# Fitting a minibinder to a DUF3168 domain

A tryptophan on one of the target's helices was the landmark of this site, its broad ring touched by two helices of the starting binder. The target was a DUF3168 domain-containing protein from Alphaproteobacteria, and the binder was a helical chain of 78 residues.

Target sequence: MDDYLAVEPLIISRLREQIPNTTIKSTWGAPKILENPDLAPAVLVFLEEDKPNQENGTSQKVEQIWLCLVVVSDAQNEAGPLISQVIKAMNFWQPPGETFTCFKRVKSNFSPDYSPNGVYYFPLAFSTSFIFEV

Starting binder: NLKEIRALMKLQAVVIKLLMKGIDSDEEIDRYLEELIDDFDEAYDVYEAALERMEEESGSRRLRRARRRLRELYRRRQ

Predicted structure:
């Protein structure tokens, strides 16, 4: 495959389909959501880590860990339901086609956090793999 | 290209942490930006352009400040 980030639009489409009426964005497109409680609730998507795990001449098995960051201003009432919706949408989800393996929930390098701006963050990480041809 | 993608991943991680933590001092911003310094020869233009785009989209004063600090760190390395 020739687009290292090709799974990102698939993740966003899946989340939008499964979690209607909640803002689902790439973090590049909406960094202000991280600072502004009026823009919550939201789920921000970005690539947390890549792991090229296999060495073959011109091909390489790559694992990618994608973060779905749940962003809420009312943690007590909004976090649990949104966290559950993201996990149900992503865990054991098989992206369309044959390029990407089924997503599995994994540990994130980020921890739950609270901004001085009044926004809470809950990181949910999911792993997929594909063969990258060099 | 993979080098640009990895540069963008590093910048994105730093920016997310700065915004999540509500960092508001030059000294703290510099500490978060330090992990980017090793790649400045190859990646500074990628970092600056991406940070500019994020600042323009958001209007964030914190990102404007981070952008000034990134430029200063680059100047000192020259």
């Amino acid at each position: 495959m020739d687009d290292y980030l090709a799974v990102e639009p698939l993740i966003i489409s899946r989340l939008r389909e499964q979690i209607p009426n909640t803002t689902i964005k790439s973090t590049w497109g909406a960094p202000k959501i991280l600072e502004n409680p009026d823009l919550a609730p939201a789920v921000l998507v970005f690539l947390e880590e890549d792991k090229p795990n296999q060495e073959n001449g011109t091909s390489q098995k790559v694992e990618q860990i994608w973060l779905c960051l749940v962003v809420v201003s009312d943690a007590q009432n909004e976090a649990g339901p949104l966290i559950s919706q993201v996990i149900k949408a992503m865990n054991f989800w098989q992206p369309p086609g044959e390029t990407f393996t089924c997503f599995k929930r994994v540990k994130s390098n980020f921890s739950p956090d609270y901004s001085p701006n009044g926004v809470y963050y809950f990181p949910l990480a999911f792993s997929t793999s594909f063969i990258f041809e060099v | 290209n993979l080098k640009e993608i990895r540069a963008l991943m590093k910048l994105q991680a730093v920016v997310i942490k700065l915004l999540m933590k509500g960092i508001d001092s030059d000294e703290e911003i510099d500490r978060y930006l330090e992990e980017l310094i090793d790649d400045f020869d190859e990646a500074y233009d990628v970092y600056e352009a991406a940070l500019e785009r994020m600042e323009e989209e958001s209007g964030s004063r914190r990102l404007r400040r981070a952008r000034r600090r990134l430029r200063e760190l680059y100047r000192r390395r020259q």

Every structure and binding effect here came from computation, not measurement. The binder's first helix lay across the target's strands and loops, while its second met that tryptophan, Trp28. Each mutation was made in the binder and judged against the current lead, initially the starting design.

## Arginine 62 to glutamine

Changing arginine 62 to glutamine, in the third helix, was predicted to be harmful. Arginine had formed a salt bridge with the target's Glu35, whereas neutral glutamine only grazed Glu35 and Asn117. The lost charge pairing may have mattered, though first-helix contacts also shifted.

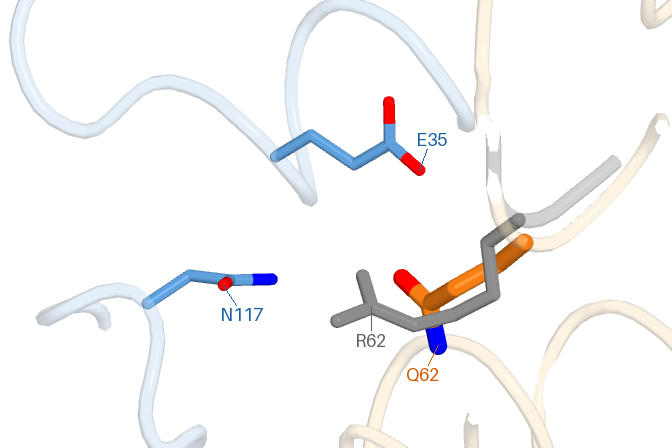
Arginine 62 to glutamine beside Glu35 and Asn117, with the old side chain gray, the new one orange and target residues blue. Only one of the repeated predictions is pictured each time, with dashes for its possible hydrogen bonds; the text counts only contacts that most of the models share.

## Serine 58 to isoleucine

With serine 58 to isoleucine, in the second helix, the design ranked worse. Serine had rested against the target's Lys32. The mutant yielded no reliable bound structure, so crowding by the larger side chain remained a guess.

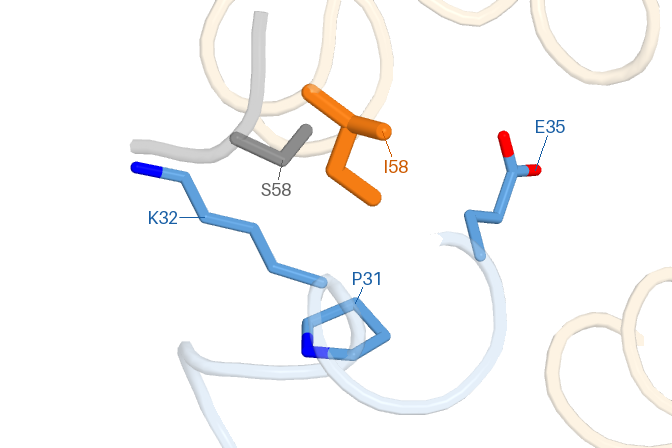
Serine 58 to isoleucine, with the target's Pro31, Lys32 and Glu35.

## Glutamine 12 to methionine

Mutating glutamine 12 to methionine, in the first helix, was predicted to be helpful. Glutamine had touched the target's Trp28 and Phe46; methionine lay against Thr27 and Phe46, while the binder's Arg53 reached Trp28. A flexible, nonpolar chain probably suited this aromatic neighborhood better than an amide. This design became the current lead.

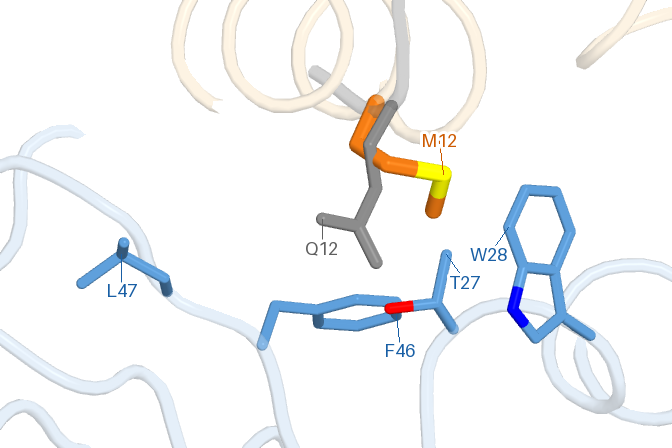
Glutamine 12 to methionine, with the target's Thr27, Trp28, Phe46 and Leu47.

## Isoleucine 5 to leucine

The predicted effect of isoleucine 5 to leucine was negative. Both first-helix side chains touched the target's Tyr4 and Leu5, so the contacts offered no explanation.

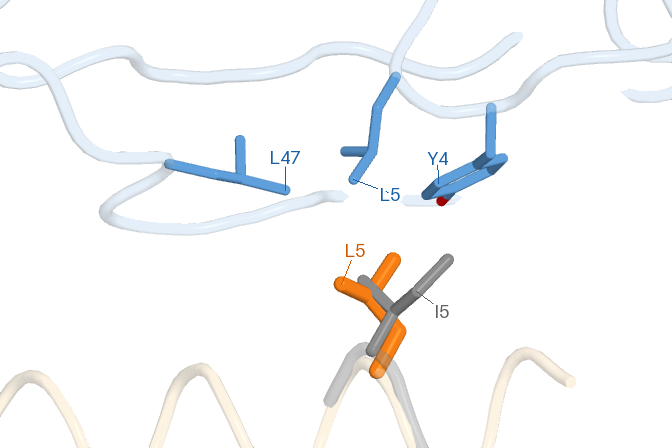
Isoleucine 5 to leucine, with the target's Tyr4, Leu5 and Leu47.

## Leucine 2 to asparagine

Predicted binding was weaker after leucine 2 to asparagine. At the beginning of the first helix, leucine had met the target's Tyr4 and Phe132, but asparagine kept only Tyr4. A polar amide was presumably a poorer partner for those rings.

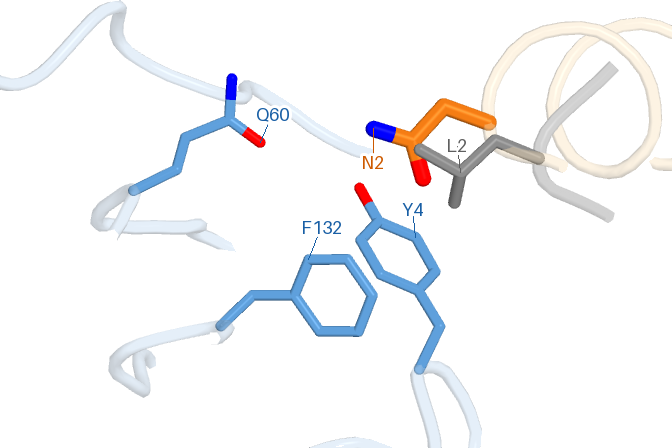
Leucine 2 to asparagine, with the target's Tyr4, Gln60 and Phe132.

## Alanine 50 to lysine

Alanine 50 to lysine was predicted to be severely damaging. This second-helix position contacted the target's Trp28 before and after. Lysine can pair favorably with aromatic rings, but a long, charged chain may have fitted badly where a methyl group had sufficed.

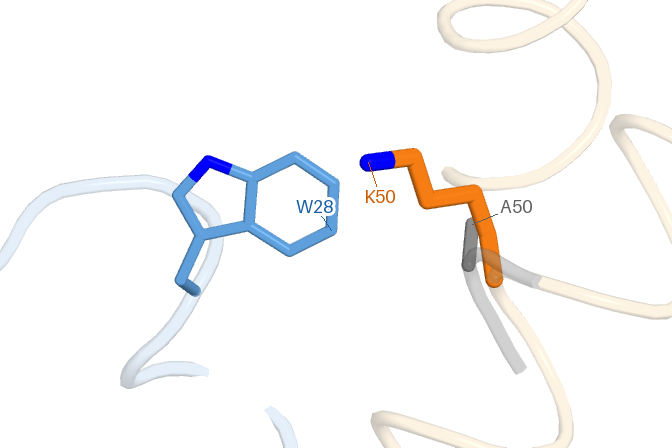
Alanine 50 to lysine beside the target's Trp28.

## Alanine 50 to glutamine

The design with alanine 50 to glutamine ranked worse. Glutamine still touched the target's Trp28, but the binder's Met54 lost contact with that ring. Since glutamine is neutral, charge alone seemed unlikely to explain both results here; bulk or polarity could, and alanine stayed.

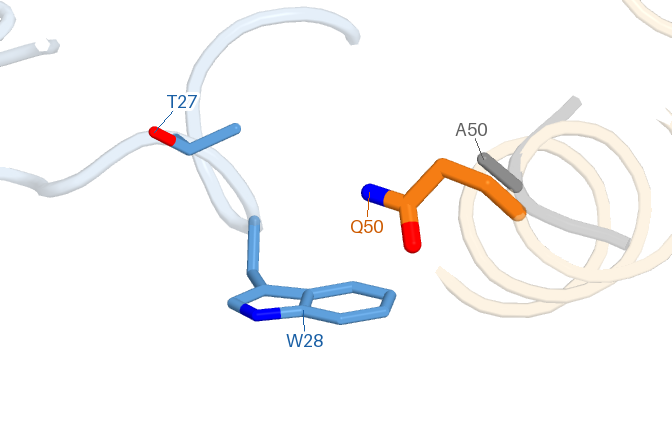
Alanine 50 to glutamine, with the target's Thr27 and Trp28.

## Leucine 19 to phenylalanine

Predicted binding was stronger with leucine 19 to phenylalanine, late in the first helix. Leucine had touched the target's Pro31, Leu34 and Glu35. Phenylalanine kept only Leu34 and Glu35, and the binder's Arg62 lost its salt bridge. The contacts alone did not explain the gain, though a broad ring may have covered Leu34 better. The mutation was carried forward.

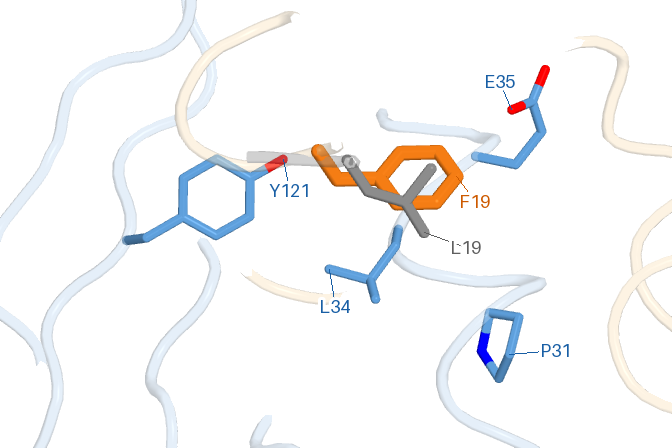
Leucine 19 to phenylalanine, with the target's Pro31, Leu34, Glu35 and Tyr121.

## Methionine 54 to phenylalanine

Methionine 54 to phenylalanine, in the second helix, was predicted to be advantageous. Phenylalanine preserved methionine's contacts with the target's Trp28 and Pro31 and added Thr27. Aromatic rings nestle well against tryptophan and proline, which plausibly explained the gain. The current lead now carried Met12, Phe19 and Phe54.

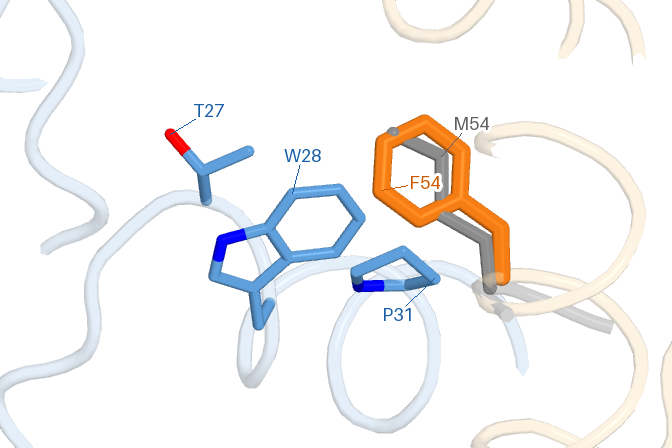
Methionine 54 to phenylalanine, with the target's Thr27, Trp28 and Pro31.

## Isoleucine 5 to threonine

Isoleucine 5 to threonine was predicted to be harmless, with no clear gain, so isoleucine remained. Threonine kept contact with the target's Leu5 but lost Tyr4. Like isoleucine, and unlike leucine, it branches next to the backbone, hinting that shape mattered more here than hydrophobicity.

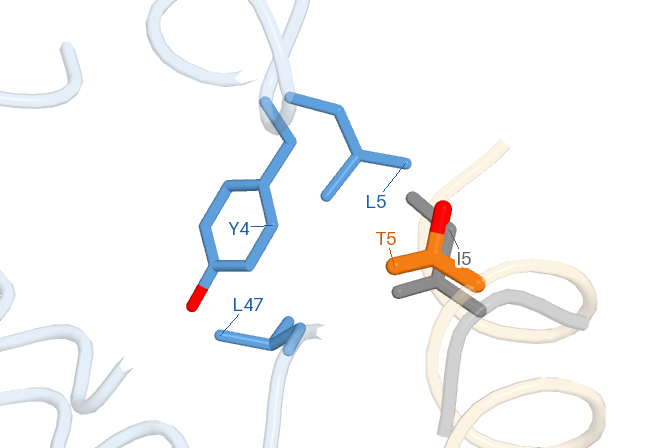
Isoleucine 5 to threonine, with the target's Tyr4, Leu5 and Leu47.

## Phenylalanine 19 to leucine

Reverting phenylalanine 19 to leucine made predicted binding much weaker. Leucine regained the target's Pro31 alongside Leu34 and Glu35, and the binder's Arg62 recovered its salt bridge, while its Met20 lost the target's Asp113. In both directions the comparison favored the ring, suggesting that its fit outweighed the bridge.

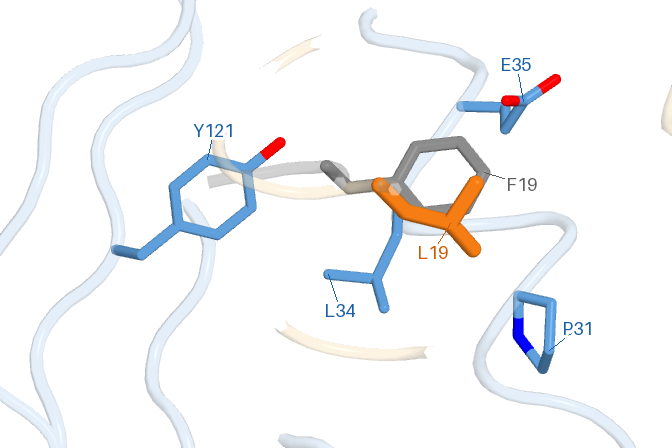
Phenylalanine 19 to leucine, with the target's Pro31, Leu34, Glu35 and Tyr121.

## Phenylalanine 54 to threonine

For phenylalanine 54 to threonine, the predicted effect was strongly negative. The ring had spanned the target's Thr27, Trp28 and Pro31; threonine reached only Pro31. The binder's Arg53 and Ser58 also lost their contacts with Trp28 and Pro31, respectively. A small, polar residue apparently left this patch poorly covered.

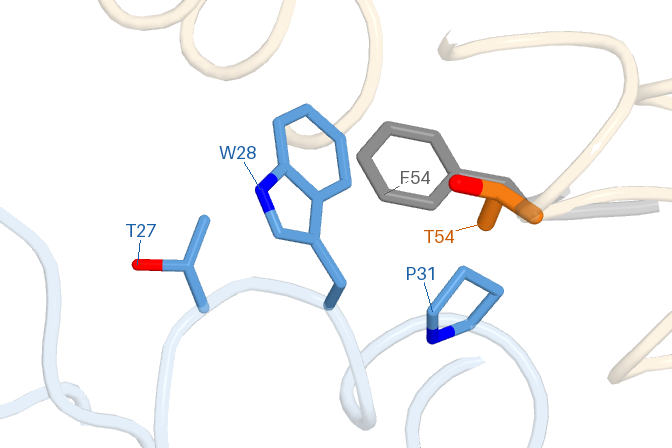
Phenylalanine 54 to threonine, with the target's Thr27, Trp28 and Pro31.

## Methionine 9 to leucine

Replacing the first helix's methionine 9 with leucine was predicted to be harmful. Methionine had stretched along a target strand, touching Leu47, Glu49 and Asp50, while leucine met only Glu49. The shorter, branched chain probably lacked the reach.

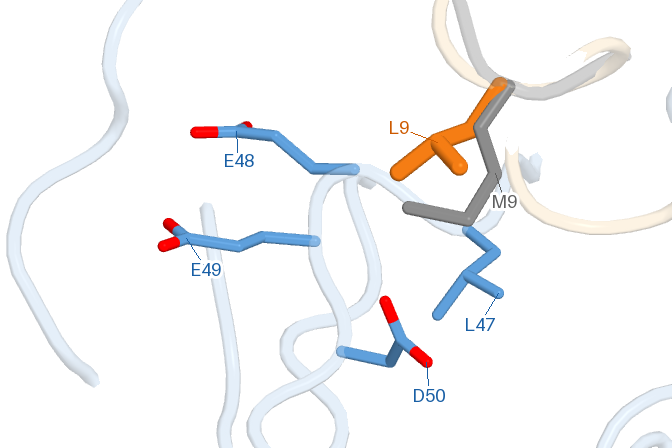
Methionine 9 to leucine, with the target's Leu47, Glu48, Glu49 and Asp50.

## Serine 60 to alanine

With serine 60 to alanine, in the loop after the second helix, the design ranked about the same. Alanine still touched the target's Glu35 but gave up serine's hydrogen bond to it. That bond seemed to contribute little, perhaps because water competed for it. The current lead kept serine.

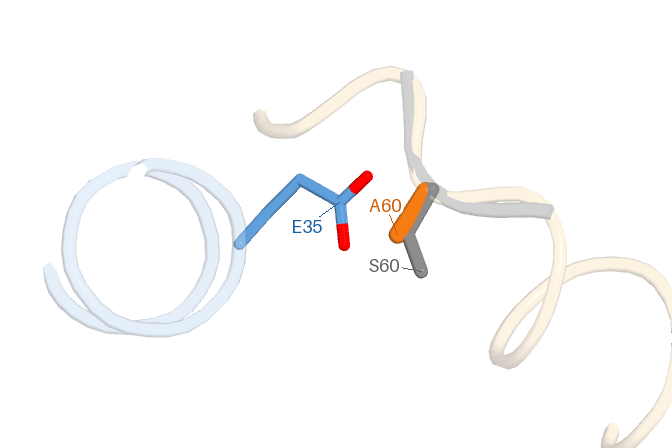
Serine 60 to alanine beside the target's Glu35.

## Glycine 22 to alanine

Glycine 22 to alanine, in the loop after the first helix, was predicted to be tolerated, without clear benefit. Glycine had only brushed the target's Pro116, and alanine settled against it. The added methyl contact was apparently too minor to matter, and it was not carried forward.

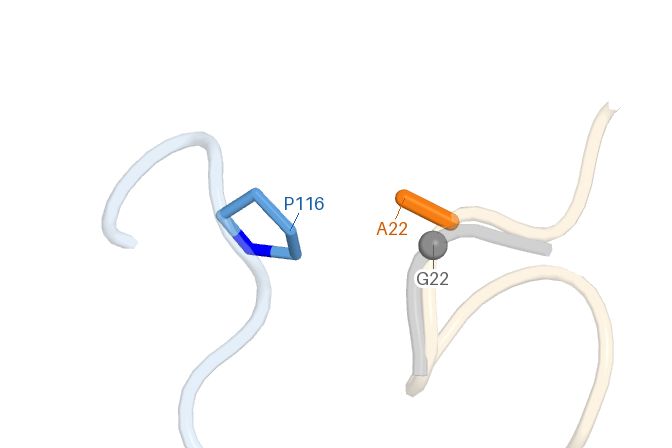
Glycine 22 to alanine beside the target's Pro116.

## Phenylalanine 54 to proline

Changing phenylalanine 54 to proline gave a design that ranked far worse. No trustworthy bound arrangement emerged. Proline removed the aromatic ring that had covered the target's Thr27, Trp28 and Pro31 and, lacking a backbone amide hydrogen, may also have disrupted the second helix.

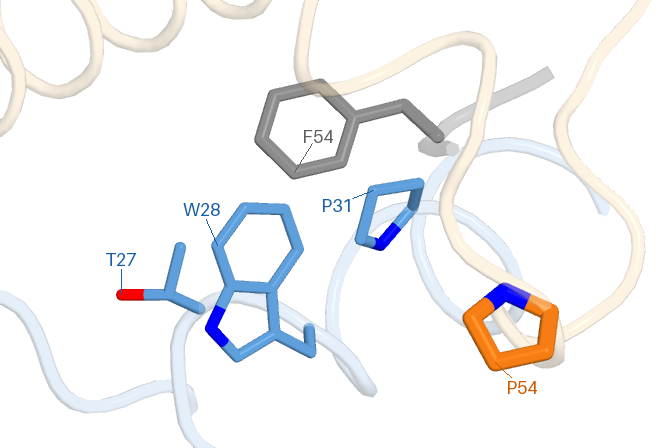
Phenylalanine 54 to proline, laid onto the earlier design's pose, with the target's Thr27, Trp28 and Pro31.

## What the predictions favored

The best design combined glutamine 12 to methionine, leucine 19 to phenylalanine and methionine 54 to phenylalanine. It ranked far better than the start, and its interface was modelled with confidence.

Final binder: NLKEIRALMKLMAVVIKLFMKGIDSDEEIDRYLEELIDDFDEAYDVYEAALERFEEESGSRRLRRARRRLRELYRRRQ

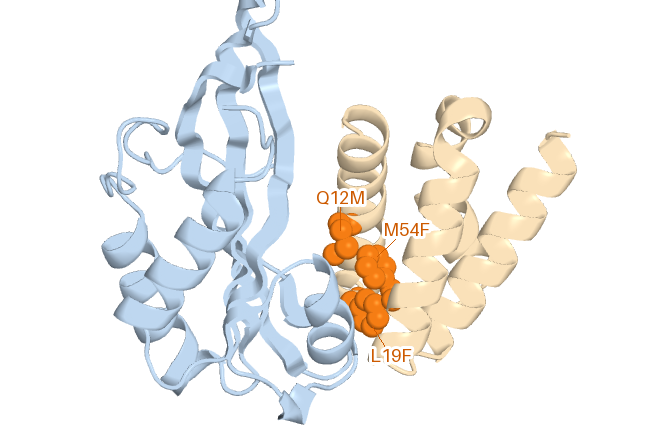
The final complex, with the target pale blue, the binder pale orange and the side chains that differ from the start as orange spheres.

The predictions favored nonpolar side chains shaped to each patch. Binder position 54 did best with an aromatic ring over the target's Thr27, Trp28 and Pro31, and position 19 with another against Leu34 and Glu35. Methionine suited position 12, beside the target's Phe46, and position 9, along the strand bearing Leu47. Leucine was preferred at binder position 2, and tiny alanine at 50, facing the target's Trp28.

Among polar contacts, the binder's Arg6 and Lys21 paired with the target's Asp50 and Asp113, but neither was tested. Arginine beat glutamine at binder position 62, although its salt bridge was absent from the best design, and positions 22 and 60 accepted alanine.

The predictions argued against long polar side chains at binder position 50, asparagine at 2, isoleucine at 58 and leucine at 5 or 9. Above all, they argued against lysine at 50 and against trading the rings at 19 and 54 for the smaller residues tried.